Tuning a minibinder against 2,5-didehydrogluconate reductase

The target is the enzyme 2,5-didehydrogluconate reductase (2-dehydro-L-gulonate-forming), and the sequence used here may be one domain of it. The site draws on helices, loops and strands, and mixes hydrophobic side chains with charged ones.

Target sequence: MMILNEYFTLSNGIQIPKIGLGTWMIEDSKVADVIVNAVQEGYRHFDTAQGYGNERGVGEGIRKCGVPREELFVTTKLEAGIKDYEDAIRAINASLEKAGLEYFDLMIIHSPQPWTDFREGEHFFEGNLAAWQALEEAFKAGKLRAIGVSNFERPDLDNLLENGTVRPMVNQILAHPGNTPTDLIRYTQSQGILVEAYSPVAHGKIFNRPELRAVADNYGVTIAQLCIRYCLQLGMLPLPKTVTPAWMRENAAVDFEITEADMNLLANAETFSDYGDAAIFPVYGGKLLPDGTCVAR

The starting design is a 76-residue minibinder that meets the site with its second and third helices: MVEEAKKKLEEFREAVEEAKESKDKEEAQQVIFALYQYIQAVSDAEEEEGDEELKKLLKEFRKLLFELMQAYEALQ

Nothing here is measured in a binding experiment: all structures and effects are computed predictions. Each candidate carries one script-chosen substitution in the binder and is compared with the parent, the best design up to that point.

1. The candidate carries p.Lys59Glu in helix 3, and the predicted effect is negative. In the parent, Lys59 rests against the target's Asp291 and Gly292. With glutamate there, the binder cannot be placed reliably on the target. Repulsion from Asp291 is a plausible cause, and the lysine stays.

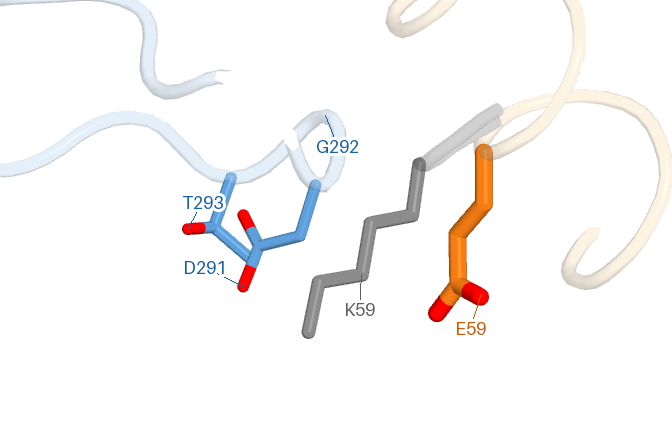
The p.Lys59Glu substitution, with the old side chain in gray, the new one in orange, and target residues Asp291, Gly292 and Thr293 in blue. The close-ups each come from a single predicted structure, whose polar contacts are dashed; the discussion ignores those that don't recur across predictions.

2. For p.Phe33Ile, in helix 2, the predicted effect is neutral. Phenylalanine touches the target's Met25 and Tyr52, whereas isoleucine reaches only Met25. Nearby contacts shift too: the binder's Gln29 loses its hydrogen bond to target Glu79, while its Gln37 gains one to the Met25 backbone. A smaller hydrophobic residue seems adequate, but the parent keeps Phe33.

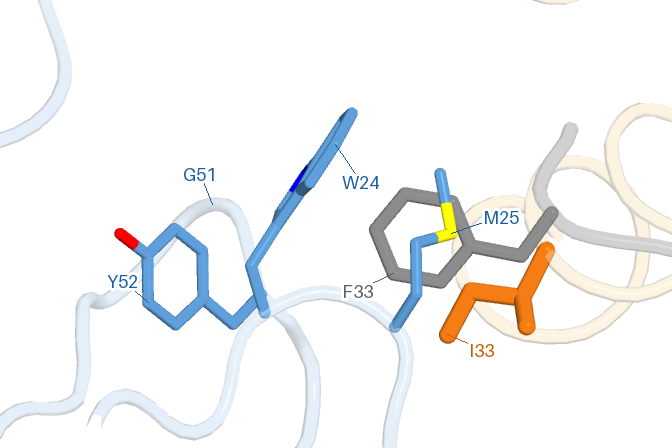
The p.Phe33Ile substitution with target residues Trp24, Met25, Gly51 and Tyr52.

3. In helix 3, p.Lys63Asp has a strongly negative predicted effect. Lys63 lies against the target's Asp291, and the candidate has no dependable binding geometry. As at position 59, an acid beside this acidic loop residue probably brings repulsion. The parent is unchanged.

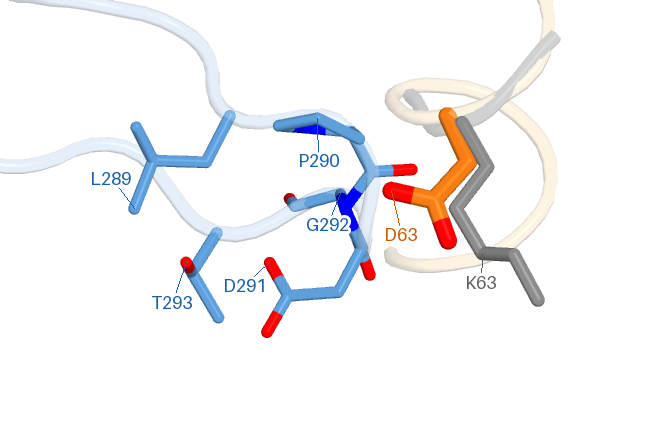
The p.Lys63Asp candidate laid onto the parent's pose, with target residues Leu289 through Thr293.

4. With p.Arg62Gln, also in helix 3, the predicted effect is strongly negative. Arg62 forms a salt bridge with the target's Asp277 and lies along its Leu288 and Gly292. The candidate's placement is uncertain, and it is dropped. Glutamine is both shorter and uncharged, so the loss of reach, of charge or of both could be responsible.

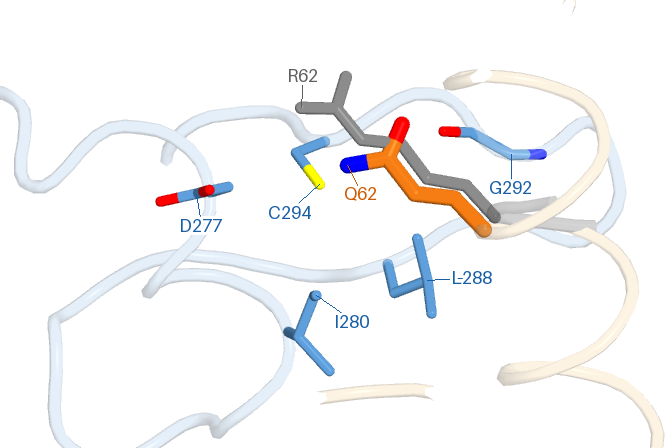
A close-up of p.Arg62Gln among target residues Asp277, Ile280, Leu288 and Gly292.

5. The substitution p.Phe33Glu returns to helix 2, and its predicted effect is negative by a wide margin. The ring that meets the target's Met25 and Tyr52 gives way to a carboxylate, and no trustworthy complex emerges. Burying a charge against these largely nonpolar side chains is likely costly. Phe33 remains.

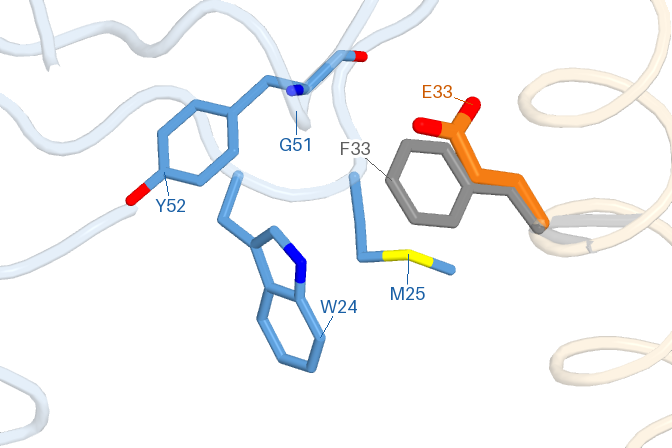
The p.Phe33Glu candidate overlaid on the parent's pose, beside target residues Trp24, Met25, Gly51 and Tyr52.

6. Near the end of helix 3, p.Glu73Ile gives a negative predicted effect. Glu73 touches Thr116 in a target loop, and with isoleucine the binder's position becomes uncertain. This edge of the site may prefer a polar residue, though the contact alone does not explain the result. The candidate is set aside.

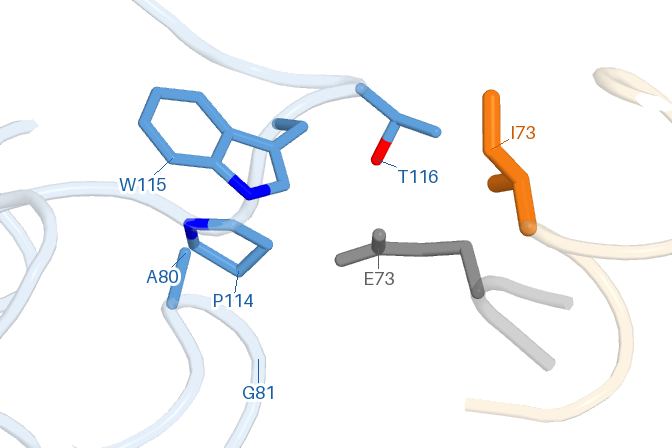
The p.Glu73Ile substitution near target residues Pro114, Trp115 and Thr116.

7. The candidate with p.Leu65Val, in helix 3, shows a positive predicted effect. Valine touches the same target residues as leucine, Ile280 and Leu288. Elsewhere, the binder's Ile39 now meets target Asp277, its Asp44 no longer sits close to that like charge, and its Arg62 gains a hydrogen bond to the backbone of target Gly292. Binder Gln29 trades hydrogen bonds with target Gln50 and Glu79 for one to the Gly51 backbone. The smaller side chain may let the helices settle more comfortably. This candidate becomes the parent.

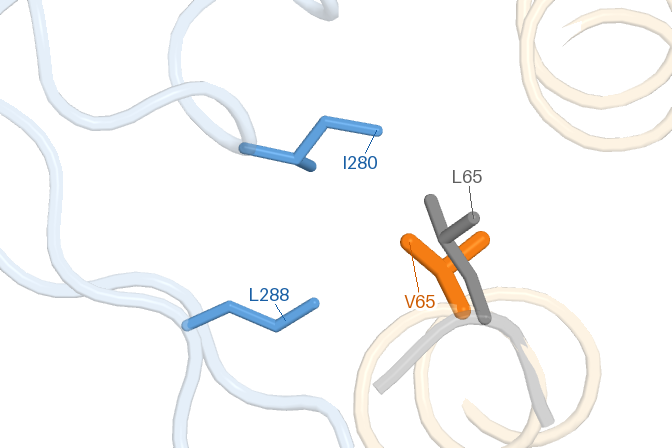
A close-up of p.Leu65Val with target residues Ile280 and Leu288.

8. For p.Tyr36Phe, in helix 2, the predicted effect is negative. Both rings contact the target's Met25, Asp277, Ala278, Ile280 and Phe281. Meanwhile, the binder's Arg62 exchanges its hydrogen bond to target Gly292 for a salt bridge with Asp277. The tyrosine hydroxyl appears useful, but these contacts do not show why. Tyr36 is retained.

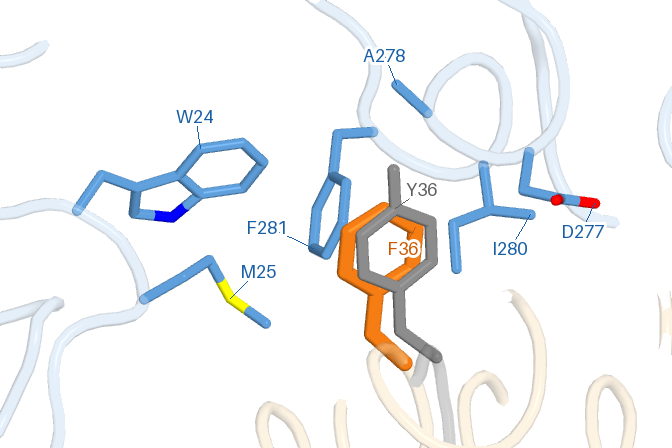
The p.Tyr36Phe substitution among target residues Met25, Asp277, Ala278, Ile280 and Phe281.

9. Introducing p.Tyr72Arg into helix 3 has a positive predicted effect. Tyrosine touches the target's Glu79 and hydrogen-bonds to it, whereas arginine forms a salt bridge with it. That charge pairing probably accounts for the gain, although other contacts shift, with binder Glu26 reaching target Gly53 and binder Gln29 losing its bond to target Gly51. Arg72 joins Val65 in the parent.

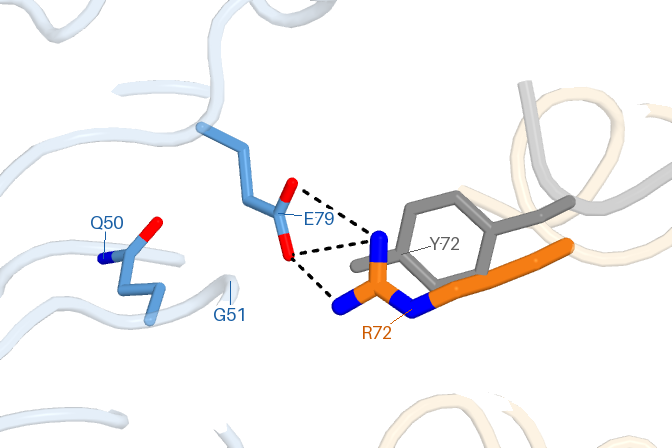
A view of p.Tyr72Arg with target residues Gln50, Gly51 and Glu79.

10. Tried again on the updated parent, p.Phe33Glu has a negative predicted effect. Here Phe33 contacts the target's Trp24, Met25 and Tyr52, and glutamate keeps only Met25. The binder's Tyr36 also loses touch with target Ile280, and its Gln37 with Met25. The penalty is milder than before, but again suggests that this patch prefers a hydrophobic partner. The parent stands.

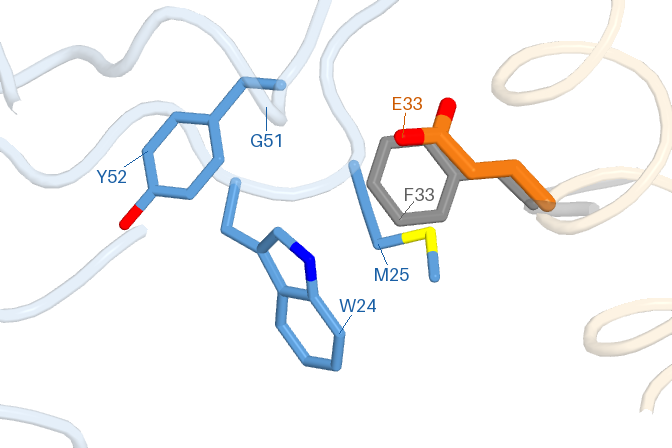
The p.Phe33Glu substitution alongside target residues Trp24, Met25, Gly51 and Tyr52.

11. With p.Val65Lys in helix 3, the predicted effect is sharply negative. Valine nestles against the target's Ile280 and Leu288, while the lysine candidate cannot be positioned with any certainty. A long, charged side chain presumably fits poorly on a surface that accommodates leucine and valine. Val65 is kept.

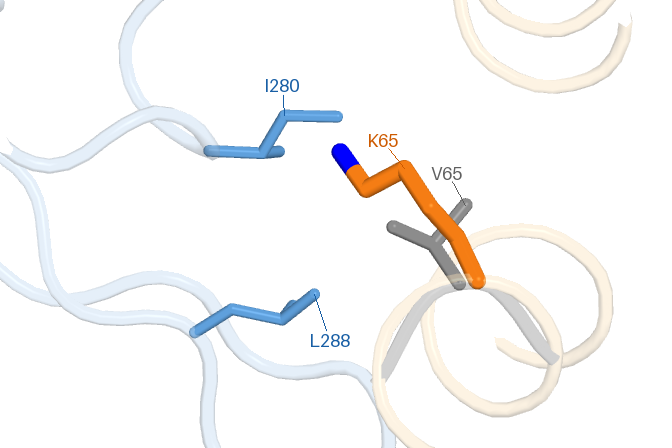
The p.Val65Lys candidate laid onto the parent's pose, with target residues Ile280 and Leu288.

12. One residue along, p.Phe66Glu produces a large negative predicted effect. Phe66 covers the target's Leu288, Leu289 and Pro290, a nonpolar stretch running from a strand into a loop. Glutamate leaves the modelled complex unreliable, probably because it removes the ring and adds a charge there. It is not carried forward.

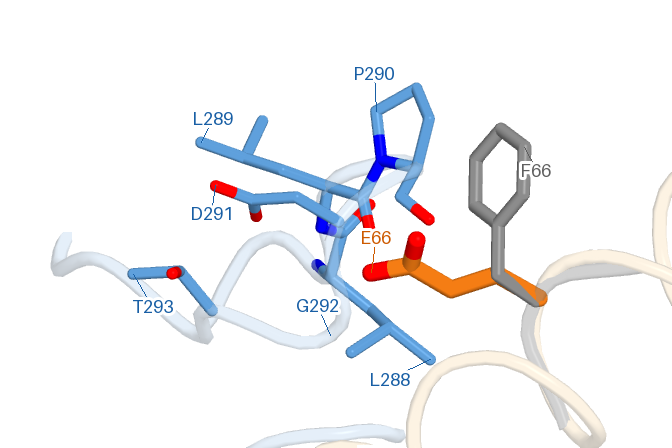
The p.Phe66Glu candidate superimposed on the parent's pose, with target residues Leu288 through Thr293.

13. At the same position, the predicted effect of p.Phe66Ser is strongly negative. Serine is too small to cover the target's Leu288, Leu289 and Pro290 as the ring does, and no reliable arrangement is found. Since serine is uncharged, lost hydrophobic bulk is the simplest explanation for both results at this position. Phe66 stays.

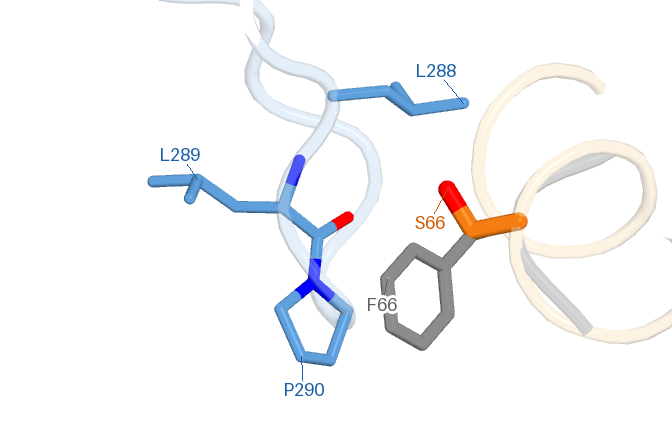
The p.Phe66Ser candidate overlaid on the parent's pose, with target residues Leu288, Leu289 and Pro290.

14. In helix 3, p.Lys59Arg has an essentially neutral predicted effect. Lys59 in this parent only grazes the target's Asp291, Gly292 and Thr293. Arginine lies against Asp291 and Gly292, making a salt bridge with the aspartate and a hydrogen bond to its backbone. The extra contacts bring no clear gain, perhaps because water competes for them, and the parent keeps lysine.

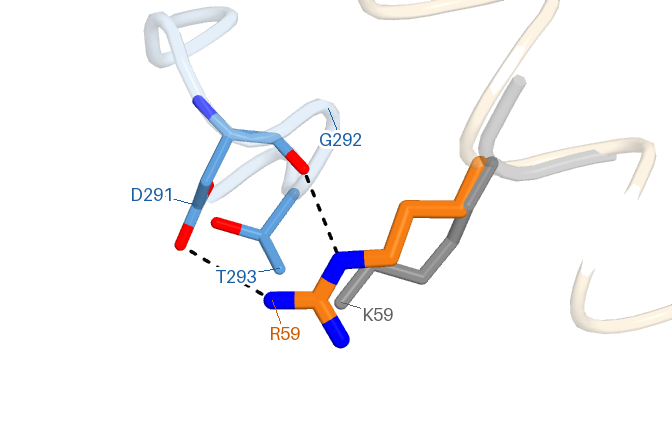
A close-up of p.Lys59Arg with target residues Asp291, Gly292 and Thr293.

15. For p.Lys63Tyr, one helical turn further on, the predicted effect is heavily negative. Tyrosine gives up lysine's contact with the target's Asp291 and merely brushes Pro290 and Gly292. In helix 2, the binder's Glu26 and Ile32 lose their respective contacts with target Gly53 and Phe281. Both an acid and a neutral ring fare badly here, which suggests that lysine's charge or flexibility matters. The candidate is discarded.

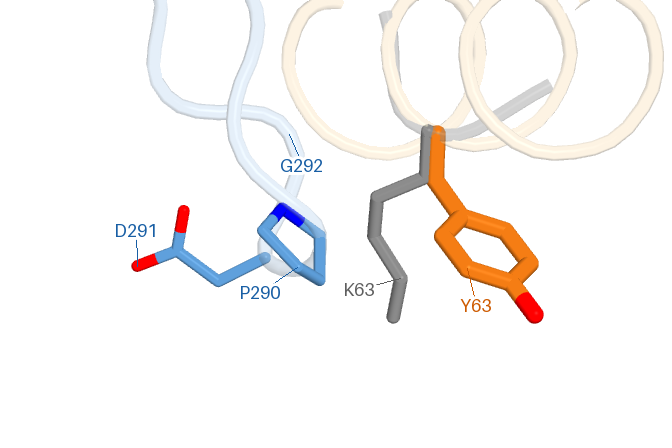
The p.Lys63Tyr substitution beside target residues Pro290, Asp291 and Gly292.

16. At the binder's C-terminus, p.Gln76Asn gives a positive predicted effect. Glutamine makes only glancing contact with the target's Asp87, whereas asparagine settles against Glu79, Gly81 and Ile82. The binder's Lys25 also gains a salt bridge with Glu79, and its Phe33 reaches target Phe281. The shorter amide may tuck in more neatly against this loop. Asn76 is carried forward.

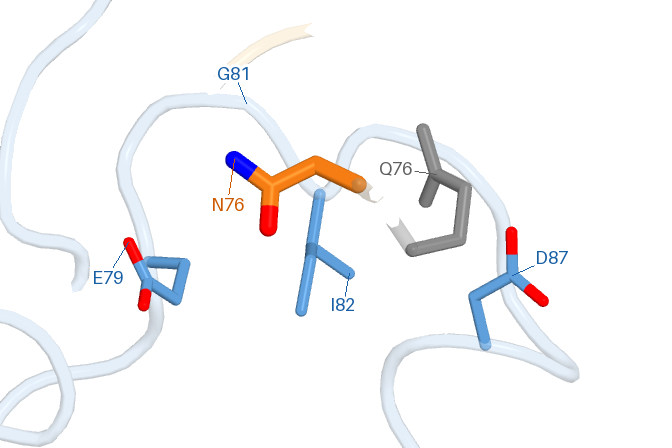
A view of p.Gln76Asn with target residues Glu79, Gly81, Ile82 and Asp87.

The best design combines p.Leu65Val, p.Tyr72Arg and p.Gln76Asn. Relative to the start, their joint predicted effect is strongly positive, and the interface is modelled with confidence.

Final sequence: MVEEAKKKLEEFREAVEEAKESKDKEEAQQVIFALYQYIQAVSDAEEEEGDEELKKLLKEFRKLVFELMQAREALN

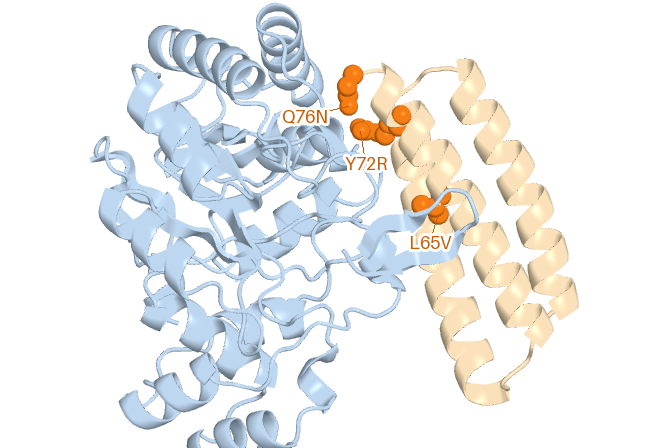
The whole final complex, with the target in pale blue, the binder in pale orange, and side chains that differ from the start as orange spheres.

Against this target, the predictions favor a hydrophobic center carried by binder positions 33, 36, 65 and 66. Position 33 suits phenylalanine or isoleucine against target Met25, and position 36 does better with tyrosine than phenylalanine. Valine is the best residue tried at 65, facing target Ile280 and Leu288, and position 66 favors a phenylalanine ring over target Leu288 to Pro290.

Around that center, the predictions favor positive side chains near the target's acids: lysine or arginine at 59 and lysine at 63 by Asp291, and arginine at 72 opposite Glu79. Arginine is also preferred at 62, where in the final design it meets target Leu288 and Gly292. At the binder's tail, glutamate is favored over isoleucine at 73, and asparagine over glutamine at 76. The changes to avoid are acids at 59 or 63, tyrosine at 63, glutamine at 62, charges in the hydrophobic center, and a small polar residue in place of Phe66.